Interviewer: The design is a 64-residue minibinder against a DUF1735 domain-containing protein from Bacteroidales.

The target sequence is: MKAIAKQITTWLMIIFIFTSCGRDEFKPYDTPFIRIMKKELNSVTVSEAGNLIDEYLICLSSAPLSTPLEVTYSIEVGDGLTAGVDYEFLTPGNKVVFPTGVYDMPIRVRWIANPIDITKNNTMTITLVSTNNPDVVIGMPGPDHFQRQMVITKVKAND

The starting binder is: NFNLWYVIFETKKGAKAQLDLKKEGDKFRLLHVVTEDEETLNKLSVLIGKVFTKKELKEIIKSV

Backbone model:
């Protein structure tokens, strides 16, 4: 009877350890992925009165890759923003290449002072779409792929 | 230079929740909260961007 009770207690402790494993445990993400942000934010504003160059960083979290990583992104611009009038992309095309050993690459946008129409969609959305490496996840590996998109909203200036 | 971490827990209402964290030395910056528990989401979302020790985060998790 004592040996059986000790065995049952041991099994219960093992089961408890298994059922508790992973819960409330702080774990690093260990899957390769890319994300886009500005100073850790995935949504920011720019003033209608501003003339500035902003950088939106694509960040790679990975062990060293054997070949350059090619990241394709898309740009969606609301009907309130006009290229050459409200903004200009300084980064050409829709691809960014991470040379081997590089873990941050910018998308650069020049914002141009021009009054907005608040009744229109004054947003720009940059979405990470694909890479040439199928092992690299788009966005943070989590239930909603956080930071897969960068949203920039042009807003009224406060004087 | 990025060090992303996460923690998964169950709220007092029994809902699954996840915090996404950036490790900054021995502390963690809260980046994102994912849960169907609206009370927990509202309570924890105000903390996004702030930096906590592991112990502080465990206390926050226990509170929701």
């Amino acid at each position: 009877m004592k040996a059986i009770a000790k065995q049952i207690t041991t099994w219960l402790m093992i089961i408890f350890i298994f059922t508790s494993c992973g819960r409330d445990e702080f774990k690093p993400y260990d899957t390769p992925f890319i994300r886009i942000m500005k100073k850790e934010l995935n949504s920011v504003t720019v003033s209608e009165a501003g003339n500035l160059i902003d950088e939106y960083l694509i960040c790679l979290s990975s062990a060293p890759l054997s070949t350059p990583l090619e990241v394709t992104y898309s740009i969606e611009v609301g009907d309130g923003l006009t290229a050459g009038v409200d903004y200009e992309f300084l980064t050409p095309g829709n691809k960014v290449v991470f040379p081997t050993g590089v873990y941050d690459m910018p998308i650069r946008v020049r914002w141009i002072a021009n009054p907005i129409d608040i009744t229109k969609n004054n947003t720009m959305t940059i979405t990470l779409v694909s890479t040439n490496n199928p092992d690299v996840v788009i966005g943070m590996p989590g239930p909603d792929h956080f930071q897969r998109q960068m949203v920039i909203t042009k807003v009224k200036a406060n004087d | 230079n990025f060090n992303l971490w996460y923690v998964i827990f169950e709220t007092k209402k029994g809902a699954k929740a996840q915090l996404d964290l950036k490790k900054e030395g021995d502390k963690f910056r809260l980046l994102h909260v994912v849960t169907e528990d609206e009370e927990t989401l509202n309570k924890l979302s105000v903390l996004i961007g702030k930096v906590f020790t592991k112990k502080e985060l465990k206390e926050i998790i226990k509170s929701v």

How does it sit?

Designer: The structures and binding effects here, however plausible, are computed predictions rather than measurements. The binder's first strand runs along a target loop, with binder Leu4, Tyr6 and Ile8 making backbone hydrogen bonds to target Tyr29, Lys27 and Asp24, respectively. Side chains from the binder's sheet and second helix surround target Phe26. The second and third strands reach target Glu40 and the loop from Met140 to Phe146.

Interviewer: Describe the change in predicted affinity resulting from p.Leu4Met with p.Glu10Ala.

Designer: Predicted affinity rises. Binder Met4 keeps leucine's backbone bond to target Tyr29 and still rests against Phe33, Arg35 and Met140, where its flexible chain may fit better. Further along the first strand, Ala10 gives up a salt bridge to target Arg23. Neither substitution can take the credit alone, and both enter the template, the best design so far.

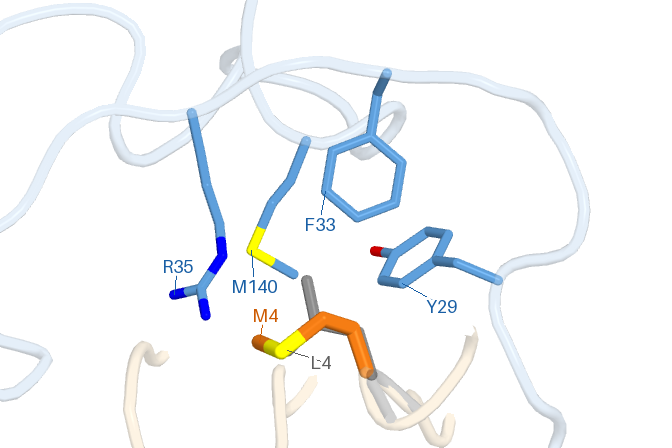
Binder p.Leu4Met, with the old side chain in gray and the new in orange, beside target Tyr29, Phe33, Arg35 and Met140 in blue. Each close-up shows one of several predicted models, with close polar atoms joined by dashes; some don't hold up in repeat predictions, and the text doesn't count them.

Interviewer: Does p.Phe2Asn sacrifice binding strength?

Designer: Yes, predicted strength is sacrificed. In the binder's opening loop, Phe2 lies against target Asp30, Ser62 and Ala63, whereas asparagine only grazes Pro28. The broad ring probably covers a surface that a small amide cannot. Phe2 stays.

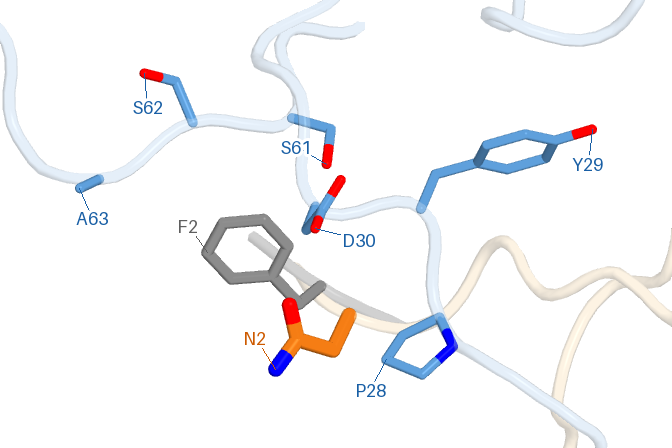
Binder p.Phe2Asn with target Pro28, Asp30, Ser62 and Ala63.

Interviewer: Rate p.Leu57Pro with p.Lys58Gln as a modification to binding.

Designer: Neutral, most likely, by the predictions. Both original residues, in the binder's second helix, touch target Phe26. Proline keeps that contact, while glutamine trades it for a hydrogen bond to the backbone of target Asp24. Proline usually strains a helix, so gains and losses may cancel. Neither substitution is carried forward.

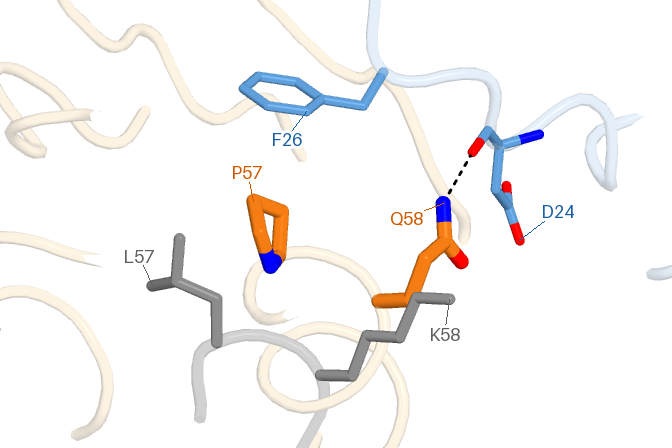
Binder p.Leu57Pro and p.Lys58Gln with target Asp24 and Phe26.

Interviewer: What happens to predicted affinity with p.Lys16Ile?

Designer: It falls, so the template keeps lysine. Neither residue at this second-strand position makes a lasting contact with the target, and the small shifts elsewhere don't explain the loss.

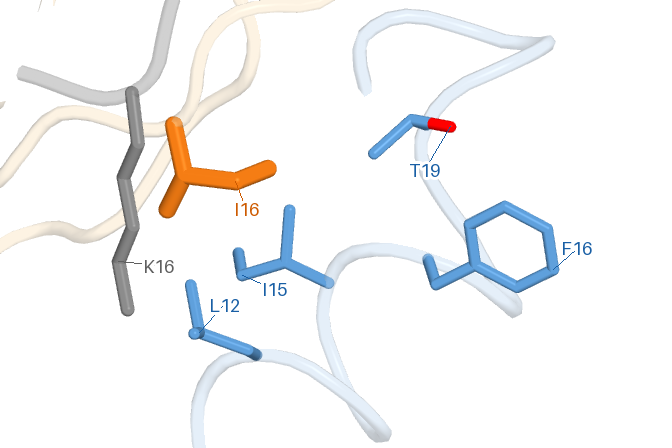
Binder p.Lys16Ile with target Leu12, Ile15, Phe16 and Thr19.

Interviewer: Does p.Asn1Gln with p.Phe28Ile cost binding strength?

Designer: Yes, predicted strength drops sharply. Binder Gln1 keeps a backbone hydrogen bond to target Ser61 and adds one to Ser62. In the third strand, however, Ile28 loses the contact that phenylalanine makes with target Phe26. Losing that aromatic pairing is a plausible cause, though the substitutions aren't separated. Both are dropped.

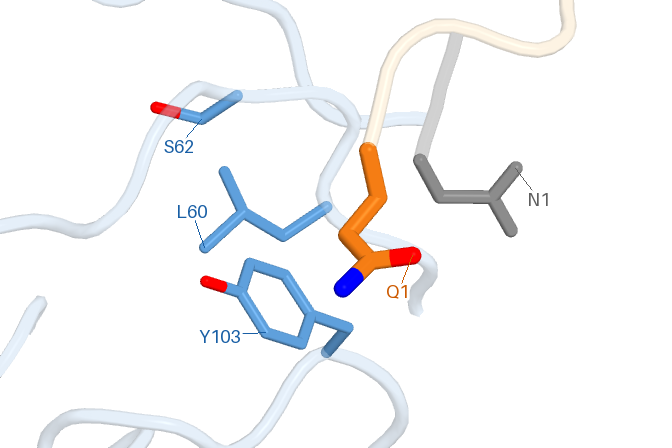
Binder p.Asn1Gln with target Leu60, Ser62 and Tyr103.

Interviewer: How would you rate p.His32Gly?

Designer: Harmful to predicted binding, most likely. From the binder's third strand, His32 hydrogen-bonds to target Asp144 and leans on Phe146. Glycine loses the bond and scarcely reaches the ring, and it may also loosen the strand. The template is unchanged.

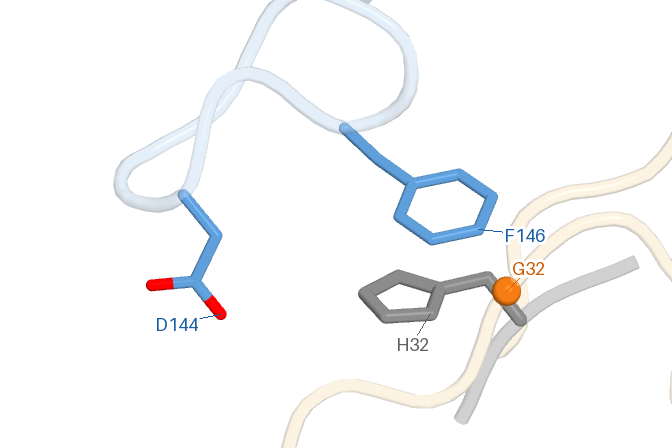
Binder p.His32Gly with target Asp144 and Phe146.

Interviewer: Describe the effect of p.Ile8Val with p.Phe9Leu.

Designer: Predicted affinity falls. The backbone bond from binder Ile8 to target Asp24 disappears, leaving valine just brushing target Gly22 and Arg23. Binder position 9 makes only faint contact either way. This end of the first strand may sit less well against the loop, but either substitution could be responsible, and neither is kept.

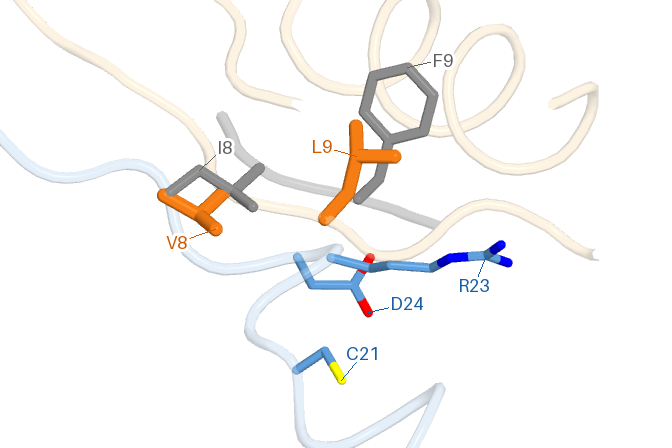
Binder p.Ile8Val and p.Phe9Leu with target Cys21, Arg23 and Asp24.

Interviewer: Is binding strength sacrificed by p.Ala10Gly with p.Leu21Arg?

Designer: Yes, the predicted loss is large, and the variant is set aside. It has no reliable placement on the target, so its contacts can't be read. In the template, second-strand Leu21 touches target Phe26, and Ala10 only skims target Arg23. Arginine may force a charge into a hydrophobic cluster, and glycine may weaken the first strand.

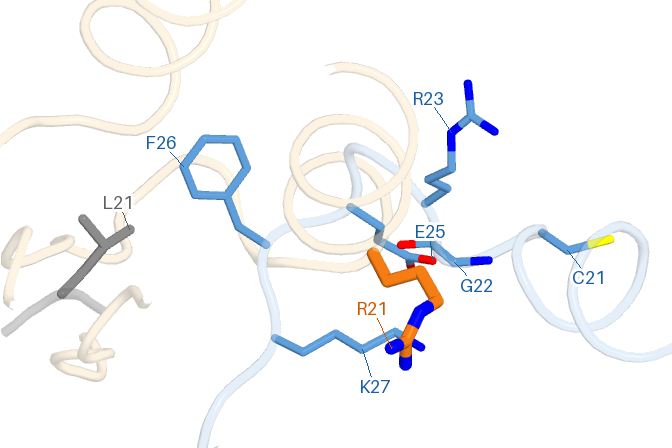
Binder p.Leu21Arg, laid onto the template's pose, with target Arg23, Glu25, Phe26 and Lys27.

Interviewer: Rate p.Asp20Gly.

Designer: Most likely harmful, as modelled. Binder Asp20, in the second strand, hydrogen-bonds to target Tyr29 and presses against it and Met140. Glycine hardly reaches either. It does remove a negative charge near target Asp144, but that relief apparently doesn't repay the lost contacts. Asp20 stays.

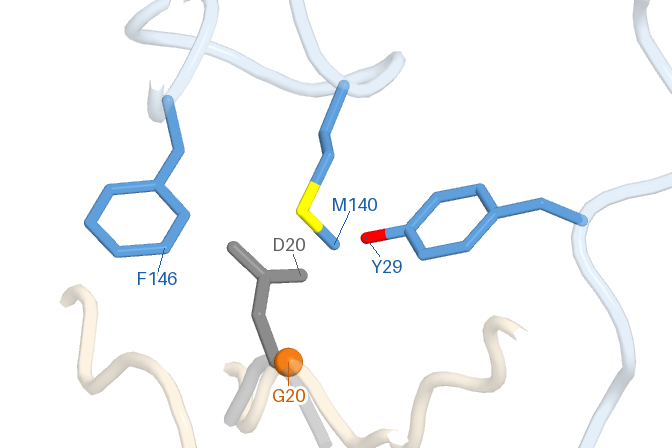
Binder p.Asp20Gly with target Tyr29, Met140 and Phe146.

Interviewer: How does predicted affinity respond to p.His32Asn?

Designer: It rises, and Asn32 joins the template. Asparagine keeps the hydrogen bond to target Asp144 and the contact with Phe146, without pressing against Asp144 as histidine does. Taken with the glycine variant, this suggests the position needs a hydrogen-bonding side chain, and a compact one fits more comfortably.

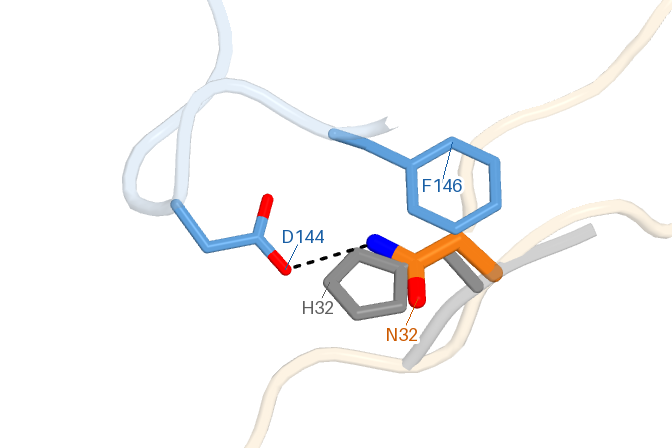
Binder p.His32Asn with target Asp144 and Phe146.

Interviewer: Does p.Ile61Ser sacrifice binding strength?

Designer: Yes, a great deal of predicted strength. Ile61, in the binder's second helix, only grazes target Phe26. Serine loses that touch, and binder Ile8 loses its backbone bond to target Asp24. So faint a contact hardly explains so large an effect; isoleucine may instead support the binder's own core. It stays.

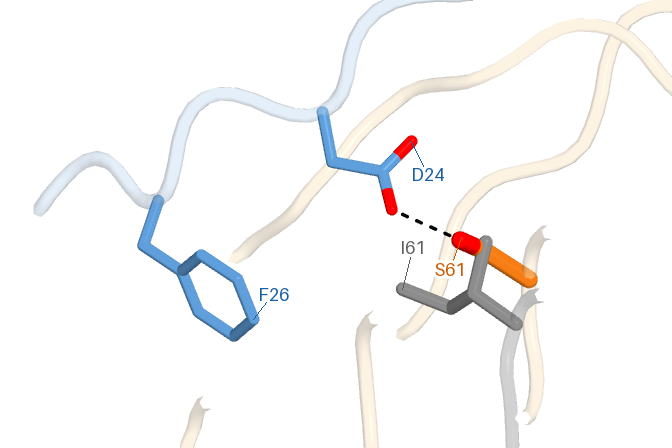
Binder p.Ile61Ser with target Asp24 and Phe26.

Interviewer: Rate p.Tyr6His as a modification.

Designer: Very harmful, the predictions indicate. Histidine preserves the first strand's backbone bond to target Lys27 and its contacts with Lys27 and Tyr29, but no longer covers Pro28. Binder Gln18 also slips off target Pro143. Aromatic rings often stack well on proline, and the smaller, more polar ring probably can't span this stretch. The template keeps Tyr6.

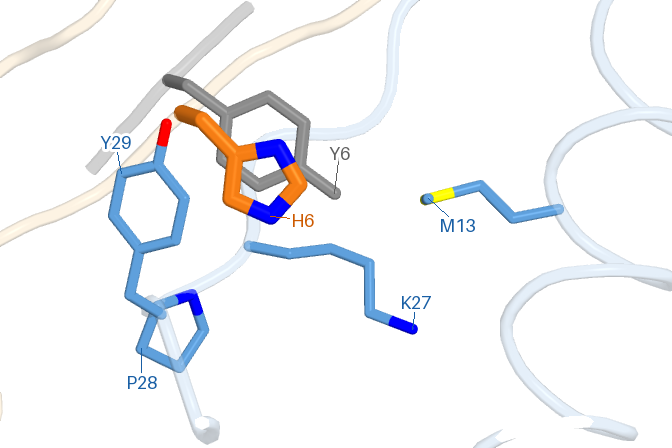
Binder p.Tyr6His with target Lys27, Pro28 and Tyr29.

Interviewer: Describe the change resulting from p.Gln18Arg.

Designer: Predicted affinity falls steeply. Binder Gln18, in the second strand, hydrogen-bonds to target Tyr29 and rests on Pro143. Arginine keeps the bond and gains a salt bridge to target Asp144, but both it and binder Val34 lose contact with Pro143. A close fit over that proline seems to matter more than the charge pair. Arginine is not kept.

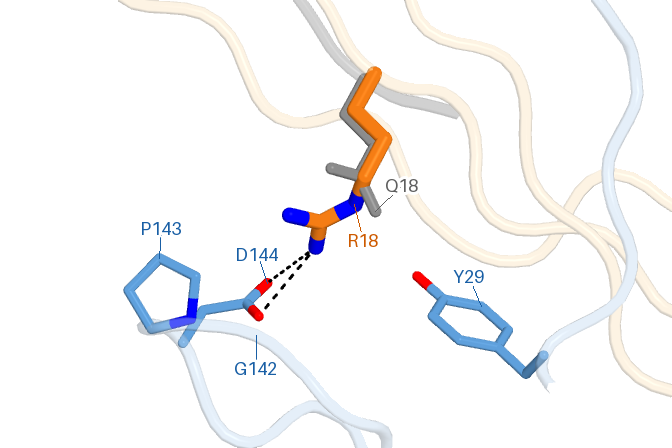
Binder p.Gln18Arg with target Tyr29, Gly142, Pro143 and Asp144.

Interviewer: Does p.Asn1Gly give up any binding strength?

Designer: Yes, modelled binding is much weaker. The binder's first residue keeps its backbone bond to target Ser61 but loses contact with Tyr103, and binder Asp20 no longer nestles against target Tyr29. The side chain may help settle the terminus, so Asn1 stays.

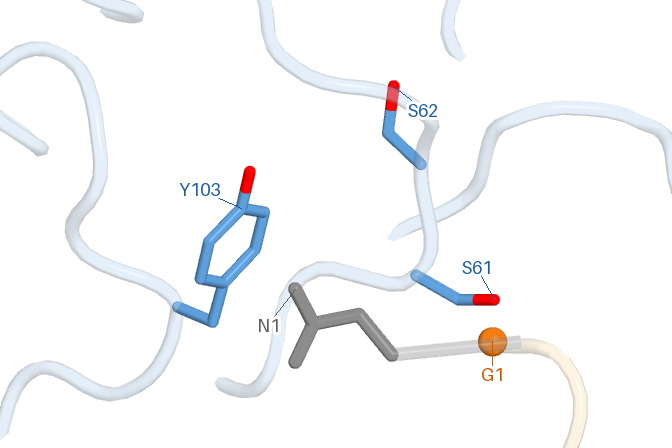
Binder p.Asn1Gly with target Ser61, Ser62 and Tyr103.

Interviewer: How do you rate p.Leu31Phe with p.Val34Thr?

Designer: Strongly harmful to predicted binding. In the binder's third strand, Phe31 keeps leucine's contacts with target Glu40 and Phe146 and adds Gln147. Binder Thr34 stays on target Pro143 and adds a hydrogen bond to Asp144. Meanwhile binder Met4 loses target Arg35. The new contacts may come at the expense of overall fit, but the cause is unclear, and neither substitution is retained.

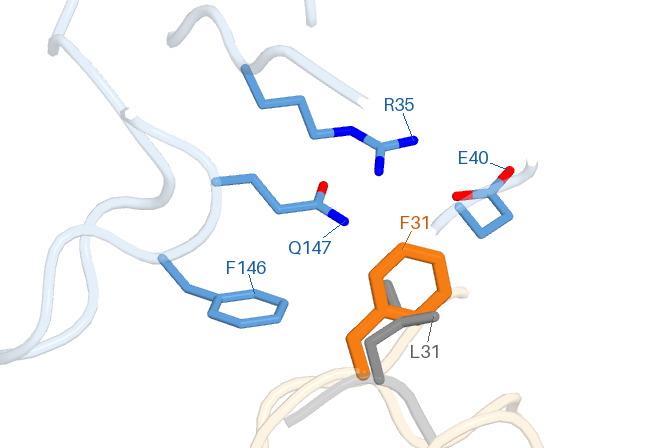
Binder p.Leu31Phe with target Arg35, Glu40, Phe146 and Gln147.

Interviewer: What does p.Leu31Met do to predicted affinity?

Designer: It falls a long way. Methionine touches target Glu40 and Phe146 just as leucine does, so the contacts offer no explanation. Leucine's compact, branched shape may matter, which would also fit the phenylalanine variant. The template keeps Leu31.

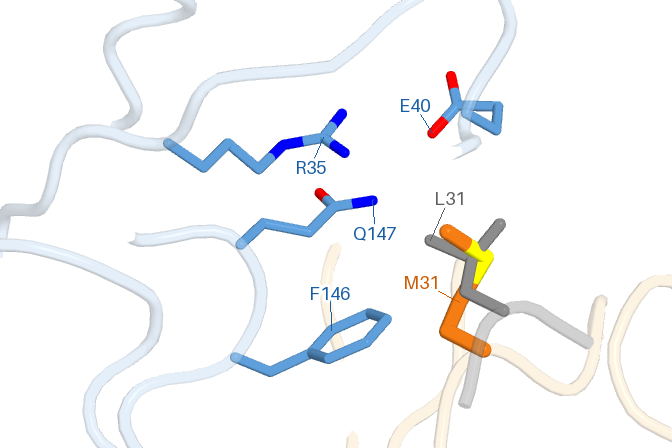
Binder p.Leu31Met with target Arg35, Glu40, Phe146 and Gln147.

Interviewer: Does p.Phe2Met with p.Lys22Met sacrifice strength?

Designer: Yes, predicted strength plunges, and no trustworthy bound arrangement emerges. In the template, Phe2 covers target Asp30 and Ser62, while second-strand Lys22 forms a salt bridge with target Glu40, despite the like charge of Arg35 nearby. Methionine supplies neither ring nor charge, and either loss could matter. Both substitutions are dropped.

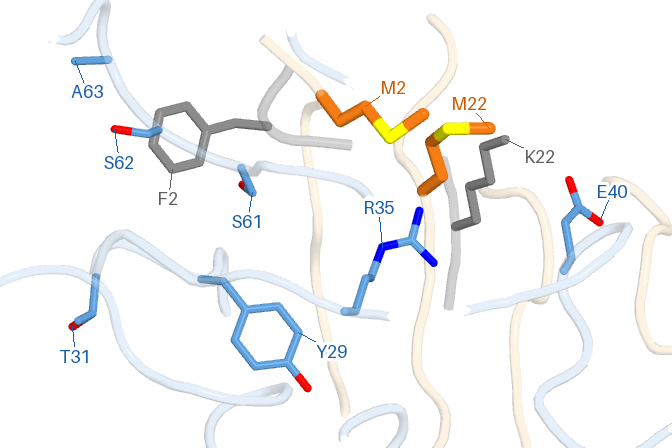
Binder p.Phe2Met and p.Lys22Met with target Arg35, Glu40, Ser62 and Ala63.

Interviewer: Rate p.Gln18His as a modification to binding.

Designer: Beneficial, most likely, by the predictions, and it enters the template. Histidine keeps both the hydrogen bond to target Tyr29 and the contact with Pro143, and binder Val34 now also touches target Asp144. A flat polar ring may cover the proline well while still bonding, a combination arginine doesn't achieve.

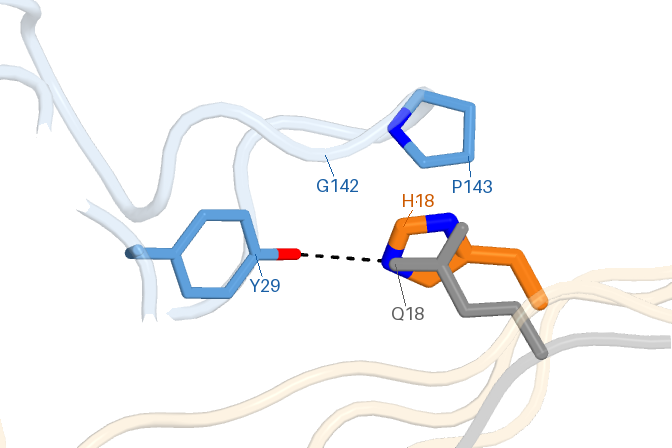
Binder p.Gln18His with target Tyr29, Gly142 and Pro143.

Interviewer: Which design comes out best overall?

Designer: The one carrying p.Leu4Met, p.Glu10Ala, p.Gln18His and p.His32Asn. Its predicted binding is far better than the starting design's, and its interface is modelled with confidence, with binder Ala10 now against target Phe18.

Its sequence is: NFNMWYVIFATKKGAKAHLDLKKEGDKFRLLNVVTEDEETLNKLSVLIGKVFTKKELKEIIKSV

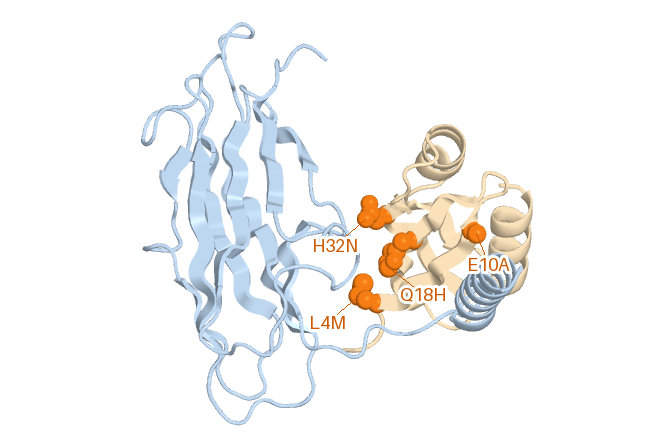
The whole final complex, with the target in pale blue, the binder in pale orange and the side chains that differ from the start as orange spheres.

Interviewer: What does this target want from a binder?

Designer: The predictions favor a first strand that pairs with the backbone of target Lys27 and Tyr29, with a hydrophobic side chain at binder position 4 and large aromatic rings at 2 and 6. They favor a hydrophobic enclosure for target Phe26, including binder Leu21 and Phe28, probably supported by Ile61. Facing target Tyr29, Pro143 and Asp144, they prefer modestly sized hydrogen-bonding side chains: binder His18, Asp20 and Asn32. Binder Asn1, Lys16 and Leu31 are worth keeping, as perhaps is Lys22 opposite target Glu40.

They disfavor cutting contacting side chains back to glycine, shrinking those aromatic rings, and making the hydrophobic residues around target Phe26 polar or charged. An extra salt bridge or hydrogen bond is no guarantee of better predicted binding, particularly when it costs close packing elsewhere.